A Minibinder Against a NUDIX-Family Hydrolase

The target was a NUDIX-family hydrolase from Lachnospiraceae; the sequence shown may be one domain of a longer protein. Enzymes of this family typically cleave nucleoside diphosphates linked to another group. Everything reported here about structure and binding was computed, not measured, so whether any of these designs binds in reality remains unknown.

Target sequence: MELLKKFDAQNYKDTTSVFEKYTIRGIIVRDGKIAMQCSKEGEYKIPGGGMEAGETYVEALAREVKEETGLFIIPEKAVELGEILEVRKDIFEDTKKFICHSLFYYCEETGEEAPIHLTKSEIAKGYCLKWATPQEIYDTNIAMEKDPWIIRDTAFIKMILDGKIAALHGIL

The binder was a minibinder of 66 residues. The mutations described below fell in its first helix, its second helix and the loops beside them.

Starting design: MKKVKDLTFEERAKLAKKLAQAYLEEEGLEGASIAEKRKLAEIIFDELGSLPELDDIEFPDSMYEQ

This is the structural model for those sequences.
Amino acid sequence: MELLKKFDAQNYKDTTSVFEKYTIRGIIVRDGKIAMQCSKEGEYKIPGGGMEAGETYVEALAREVKEETGLFIIPEKAVELGEILEVRKDIFEDTKKFICHSLFYYCEETGEEAPIHLTKSEIAKGYCLKWATPQEIYDTNIAMEKDPWIIRDTAFIKMILDGKIAALHGIL
Amino acid sequence: MKKVKDLTFEERAKLAKKLAQAYLEEEGLEGASIAEKRKLAEIIFDELGSLPELDDIEFPDSMYEQ
């Protein structure tokens, strides 16, 4: 998958082991708007998450999108958009280098919907599905972003706005 | 003193690590593995960032300063 951006803190020269993680994020479009998880404070997150044992990337994505938004994607039609890489010293263990691969896909939906099934922390944040334009997502998030995963998602949305995601031309 | 809701990502992580250590000491669980300690810190970190009843709680600066 094409590397779109690297957030490199360059603070890990004294680390001795690596913690490596993959997250899969889905871009689902209706009428020029993207399906987003929106917190009660109005902050936007792109639907997706980590892999469970035995899942392919698109299986993990389909599961997370369904749980978080109630939307069903068509995994065999998913289109790779690119990767954002985050590299830093792990915030919990000073001897570990943290590496996170965020893989972004364009997803077509089946049109079916299910009830959402959120984690306790997601419920507490008041996440709900909201359809928003890339410009609305960017403007909202840039005013309030402070967590790395929001900064990452906001950077991806900025690339969409700048026309840098070729596979989304004519779709957004 | 800062409120939990006003902490940066790094400050919240340091607070979570300190609270995890304090919990383990109070419970007599100082022998927990590195992995178990990390997992507890992650749980506390997630709660600090998501539970609104924690937003206005304040801690001394030593609990979160880098």

At the outset the model could not place this binder on the target with any confidence. No contact could therefore be assigned to any of its side chains, and the starting design served as the first running best. Each mutant was compared with the running best of its moment, and its mutations were kept only if it ranked better.

1. The first mutant carried E to D at position 42, in the second helix. It ranked worse than the starting design, which stayed the running best. The mutation kept the negative charge and shortened the side chain by one carbon, so any effect should come from reach rather than from charge. Neither version was placed reliably on the target, however, and there were no dependable contacts to show what the shorter acid had lost. The result is best read as a modest warning about position 42, without a structural explanation.

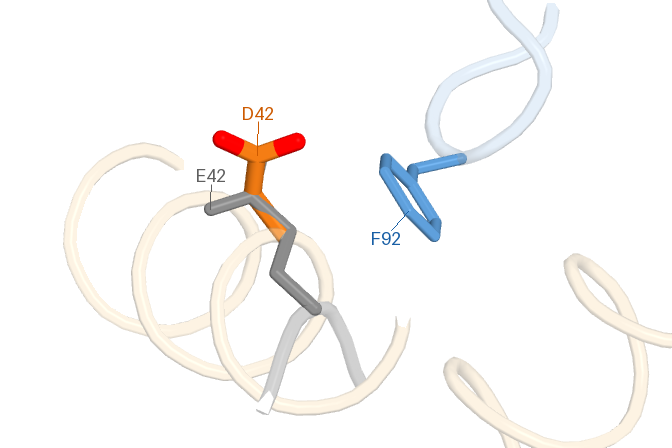
Close-up of E to D at position 42, with the old side chain in gray, the new one in orange and target residue F92 in blue. The close-ups each come from a single predicted structure, whose polar contacts are dashed; the discussion ignores those that don't recur across predictions.

2. The next mutant combined K to Q at position 17, in the first helix, with S to M at position 50, near the end of the second. The pair was predicted to impair binding, and neither mutation was carried forward. The first replaced a positive charge with a neutral polar group; the second replaced a small polar side chain with a long, greasy one. Since the model again found no trustworthy placement before or after, the contacts cannot explain the drop. Nor can the blame be divided, because the two changes were made together.

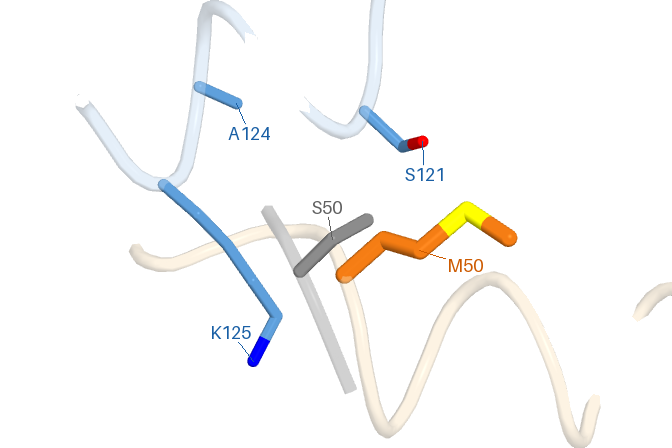
Close-up of S to M at position 50, shown with target residues S121, A124 and K125.

3. In the third mutant, R became M at position 38, in the second helix. It was less likely to bind, by the model, and the starting design remained the running best. Methionine is long and flexible like arginine but has no charge, so the mutation removed a positive group while keeping much of the length. The binding pose was still uncertain on both sides of the comparison, and what the arginine might have been touching could not be said.

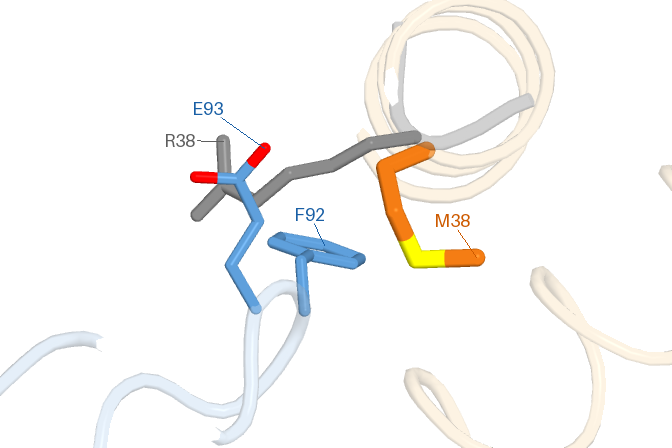
Close-up of R to M at position 38, with the old binder laid onto the new pose and target residues F92 and E93 drawn.

4. The fourth mutant changed A to G at position 13, in the first helix. It outperformed the starting design in silico by a wide margin and became the running best. With it came a placement the model could support, in which G13 lay at the edge of contact with the target's I91 and F92. Glycine has no side chain beyond a hydrogen, so the change may have eased a tight approach between the helix and this loop. That is only an inference: the contacts of G13 itself were too slight to account for so large a gain.

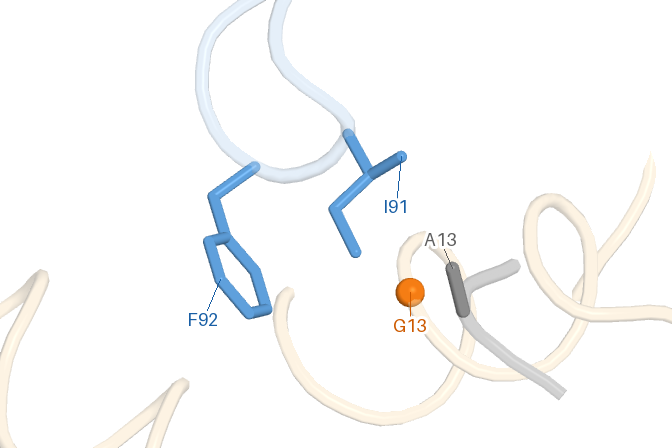
Close-up of A to G at position 13, shown with target residues I91 and F92.

5. The fifth mutant placed Y instead of L at position 54, in the loop after the second helix. Its predicted binding was essentially unchanged, and the running best was kept. Tyrosine brought an aromatic ring and a hydroxyl group, either of which can be useful at an interface, but neither the old side chain nor the new one held a lasting contact with the target. A residue out of reach of the partner has little chance to help or harm directly, which fits the flat result.

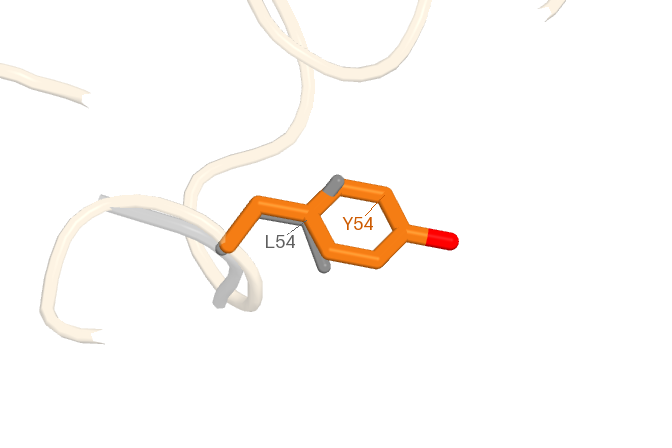
Close-up of L to Y at position 54, where no target residue lies close enough to be drawn.

6. With the sixth mutant, R gave way to I at position 38. Binding was predicted to be strongly impaired, and the mutation was dropped. In the running best, R38 lay against the aromatic rings of the target's F19 and F92 while forming a salt bridge with the target's D90. Isoleucine could offer a greasy surface but no charge to answer the aspartate, and with it the model lost its confident placement altogether. The loss of that charge is a likely part of the reason.

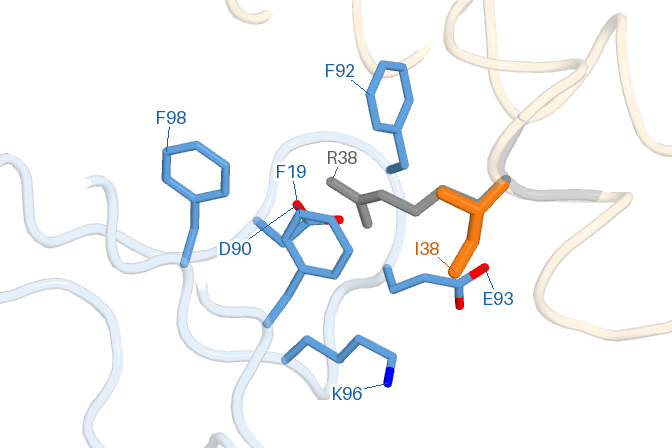
Close-up of R to I at position 38, laid onto the earlier design's pose, with target residues F19, D90, F92, E93, K96 and F98.

7. Mutant seven had F to L at position 45, in the second helix. It ranked worse, so F45 stayed. The phenylalanine had rested against three target residues, I91, F92 and W149; the leucine kept only F92. Elsewhere, the binder's F9 lost its packing on the target's R88, while the backbone of the binder's K5 gained a hydrogen bond to the target's K146. Leucine is also hydrophobic, but it is smaller and has no aromatic ring, so it probably covered less of this greasy, partly aromatic surface. The new hydrogen bond evidently did not make up the difference.

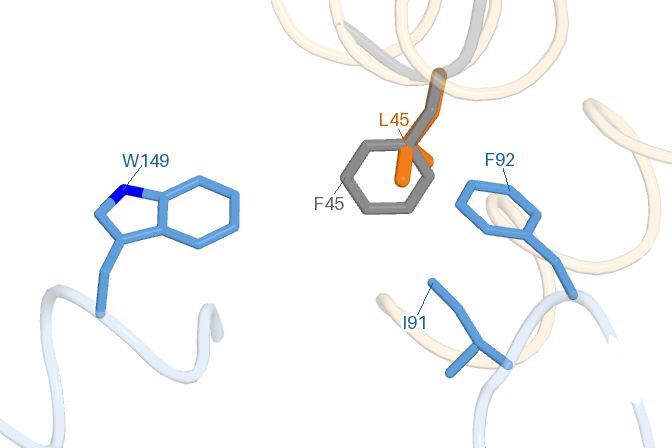
Close-up of F to L at position 45, shown with target residues I91, F92 and W149.

8. The eighth mutant exchanged D for N at position 46, also in the second helix. By the model's estimate it was less likely to bind than the running best, which was left as it was. D46 had formed a hydrogen bond to the target's S121, and N46 held no steady contact with the target. The two side chains are nearly the same size, but asparagine is neutral. Losing the bond to S121 may have contributed to the poorer ranking, though one polar contact should not be assumed to explain all of it.

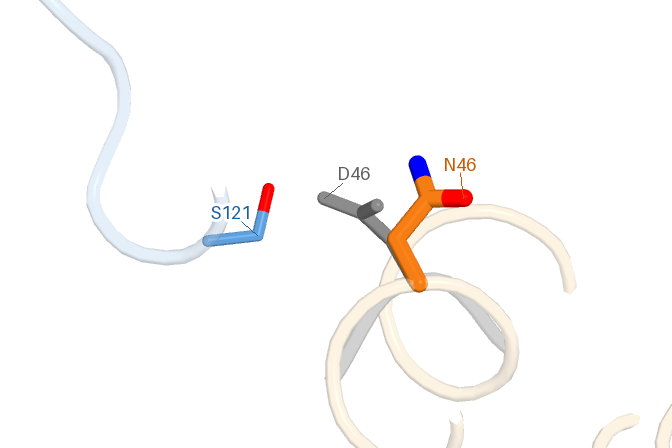
Close-up of D to N at position 46, shown with target residue S121.

9. Position 38 was revisited in the ninth mutant, this time with R to F. The predicted effect was a severe loss of binding, and the arginine was retained. An aromatic ring might seem a natural partner for the target's F19 and F92, both of which R38 touched. Yet phenylalanine could not supply the salt bridge to D90, and the confident placement disappeared, as it had with isoleucine. Hydrophobic character alone, whether branched or aromatic, seems not to have replaced the arginine's charge.

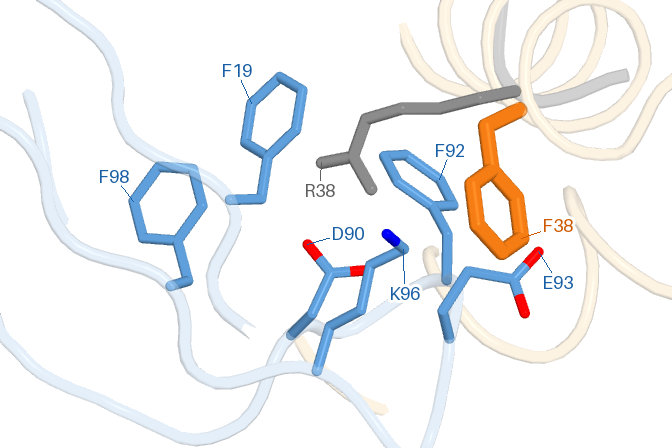
Close-up of R to F at position 38, laid onto the earlier design's pose, with target residues F19, D90, F92, E93, K96 and F98.

10. The tenth mutant had R to H at position 12, in the first helix. It underperformed the running best in silico and was not adopted. R12 had made a salt bridge with the target's D147; H12 made no steady contact. Histidine is shorter than arginine and mostly uncharged near neutral pH, so it was a poor substitute for a long, permanently positive side chain facing an acid. That lost charge pairing offers a reasonable explanation for the lower rank.

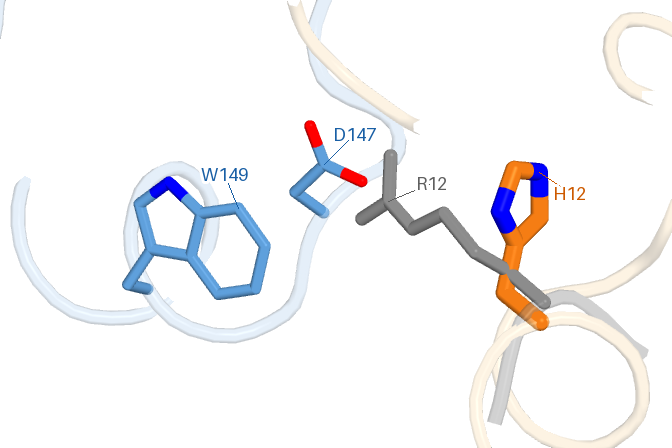
Close-up of R to H at position 12, shown with target residues D147 and W149.

11. Two mutations met in the eleventh mutant: S to A at position 50, at the end of the second helix, and E to Q at position 65, in the loop near the end of the chain. Together they were predicted to improve binding, and both were carried forward into a new running best. A50 kept the packing that S50 had made on the target's S121 and K125, while position 65 had no steady contact with the target in either form. The hydrogen bond from D46 to S121 was lost, so the gain came despite a missing polar contact. Alanine may suit the spot because it is small and has no hydroxyl to satisfy, but the pair was never separated and neither mutation can claim the credit.

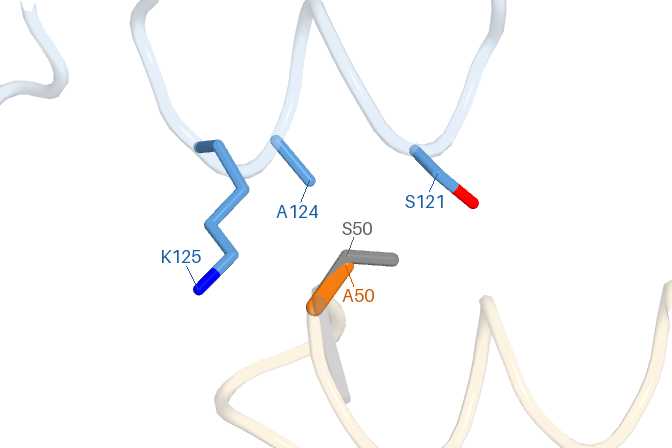
Close-up of S to A at position 50, shown with target residues S121, A124 and K125.

12. In the twelfth mutant, K became Q at position 5, in the loop before the first helix. It ranked about level with the running best, which was therefore kept. The mutation removed a positive charge, but neither K5 nor Q5 made a steady contact with the target. With no partner close by, the charge seems to have mattered little here.

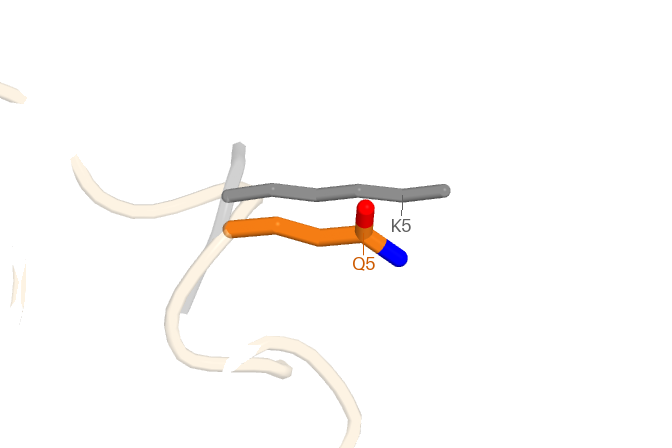
Close-up of K to Q at position 5, where no target residue lies close enough to be drawn.

13. The thirteenth mutant paired E to N at position 47 with G to A at position 49, both in the second helix. It ranked far worse, and both original residues were kept. E47 had only grazed the target's K120 and S121, and N47 lost even that; position 49 stayed at the margin of K125 with either residue. Across the interface, charged contacts were rearranged: K14 gave up its salt bridge with the target's D94, K17 switched from E93 to D94, and R38 took up E93. Losing a negative charge near K120 may have hurt, but these modest changes do not explain so large a drop, and the two mutations cannot be told apart.

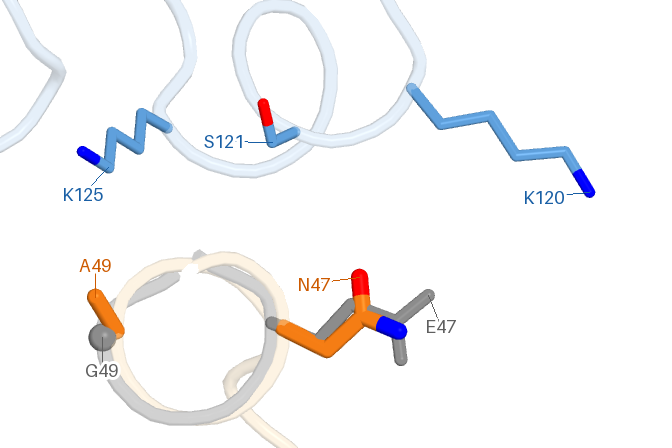
Close-up of E to N at position 47 and G to A at position 49, shown with target residues K120, S121 and K125.

14. Mutant fourteen reversed the charge at position 17, in the first helix, from K to E. Binding was predicted to be greatly impaired, and the lysine remained. K17 had lain against the target's F92 and formed a salt bridge with the target's E93. A glutamate there would place like charge beside like, close to a stretch of the target that also holds D90 and D94. Repulsion is the likely reason that the model no longer found a confident placement.

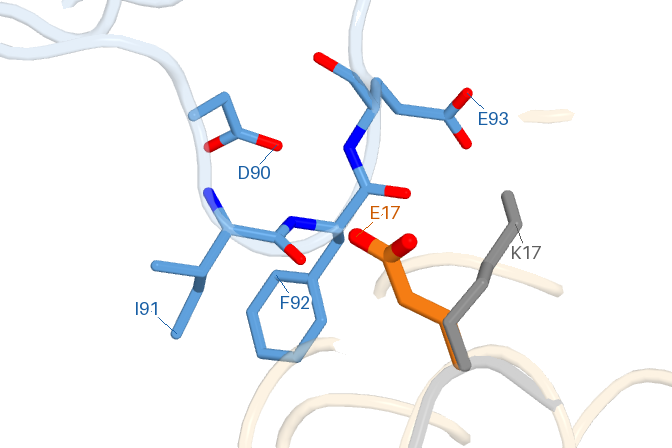
Close-up of K to E at position 17, laid onto the earlier design's pose, with target residues D90, I91, F92 and E93.

15. The fifteenth mutant put M in place of F at position 9, in the first helix. It was ranked below the running best, and F9 was retained. The phenylalanine had packed against R88, I91, P148 and W149 of the target; the methionine kept only P148. The salt bridge between the binder's R12 and the target's D147 also vanished. Methionine is hydrophobic but lacks the flat aromatic face of phenylalanine, which probably served this mixed surface better.

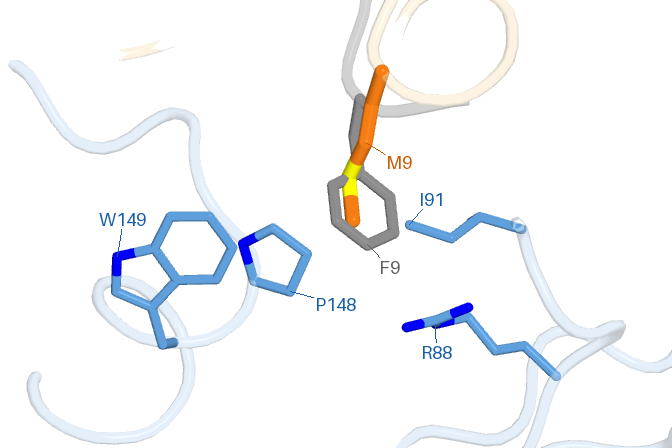
Close-up of F to M at position 9, shown with target residues R88, I91, P148 and W149.

16. The sixteenth mutant returned to position 17 with K to M. It was more likely to bind, by the model, than the running best, and the mutation was adopted. M17 kept the packing on the target's F92 but gave up the lysine's salt bridge with E93, which the binder's R38 now took over. An uncharged, greasy side chain may suit F92 better than lysine does, provided that another residue answers the nearby acid.

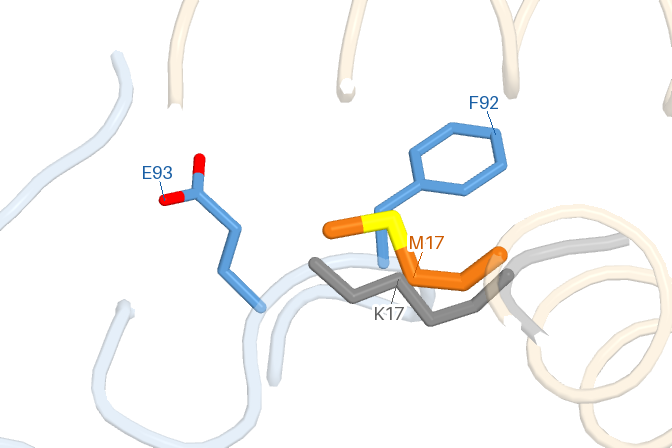
Close-up of K to M at position 17, shown with target residues F92 and E93.

The last mutant was also the overall best. It carried G13, M17, A50 and Q65, was predicted to bind far better than the starting design, and had a confidently modelled interface.

Final design: MKKVKDLTFEERGKLAMKLAQAYLEEEGLEGASIAEKRKLAEIIFDELGALPELDDIEFPDSMYQQ

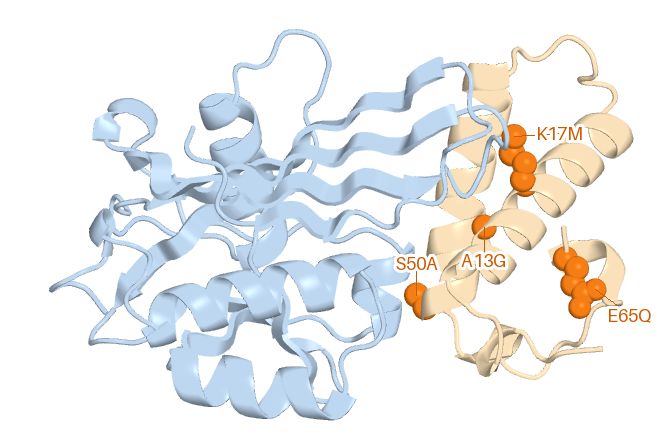
The whole final complex, with the target in pale blue, the binder in pale orange and the side chains that differ from the start as orange spheres.

What this target wants from a binder

The predictions favor two binder helices gathered around the target's F92 loop, combining greasy contacts with well-placed positive charge. Aromatic side chains are favored at positions 9 and 45: F9 covers R88, I91, P148 and W149, F45 covers I91, F92 and W149, and the smaller or non-aromatic replacements tried there ranked worse.

Position 38 calls for arginine, which in the final model packs on F19 and F92 and pairs with both D90 and E93. Methionine, isoleucine and phenylalanine all ranked worse there, although methionine was tried before a confident pose existed. Arginine is also favored at position 12, opposite D147, while K14 pairs with D94 in the final model but was never varied. At position 17, an uncharged, hydrophobic methionine against F92 is favored over lysine, and an acid beside E93 should be avoided.

Small residues appear to suit the tight places. Glycine at position 13 brought the largest gain, though its few contacts do not say why. Alanine at position 50 fits against S121 and K125, but it arrived together with Q65, so its own share is unknown. Near K120 and K125, the predictions favor keeping E47 and G49, whose joint replacement was costly; in the final model the backbone of G49 forms a hydrogen bond to K125. Aspartate is preferred to asparagine at position 46, yet its bond to S121 is not indispensable, since a better-ranked design lacked it. Glutamate is the safer choice at position 42, where it packs on F92 in the final model. Positions 5 and 54, which lie out of reach of the target, offer little to gain from the changes tried.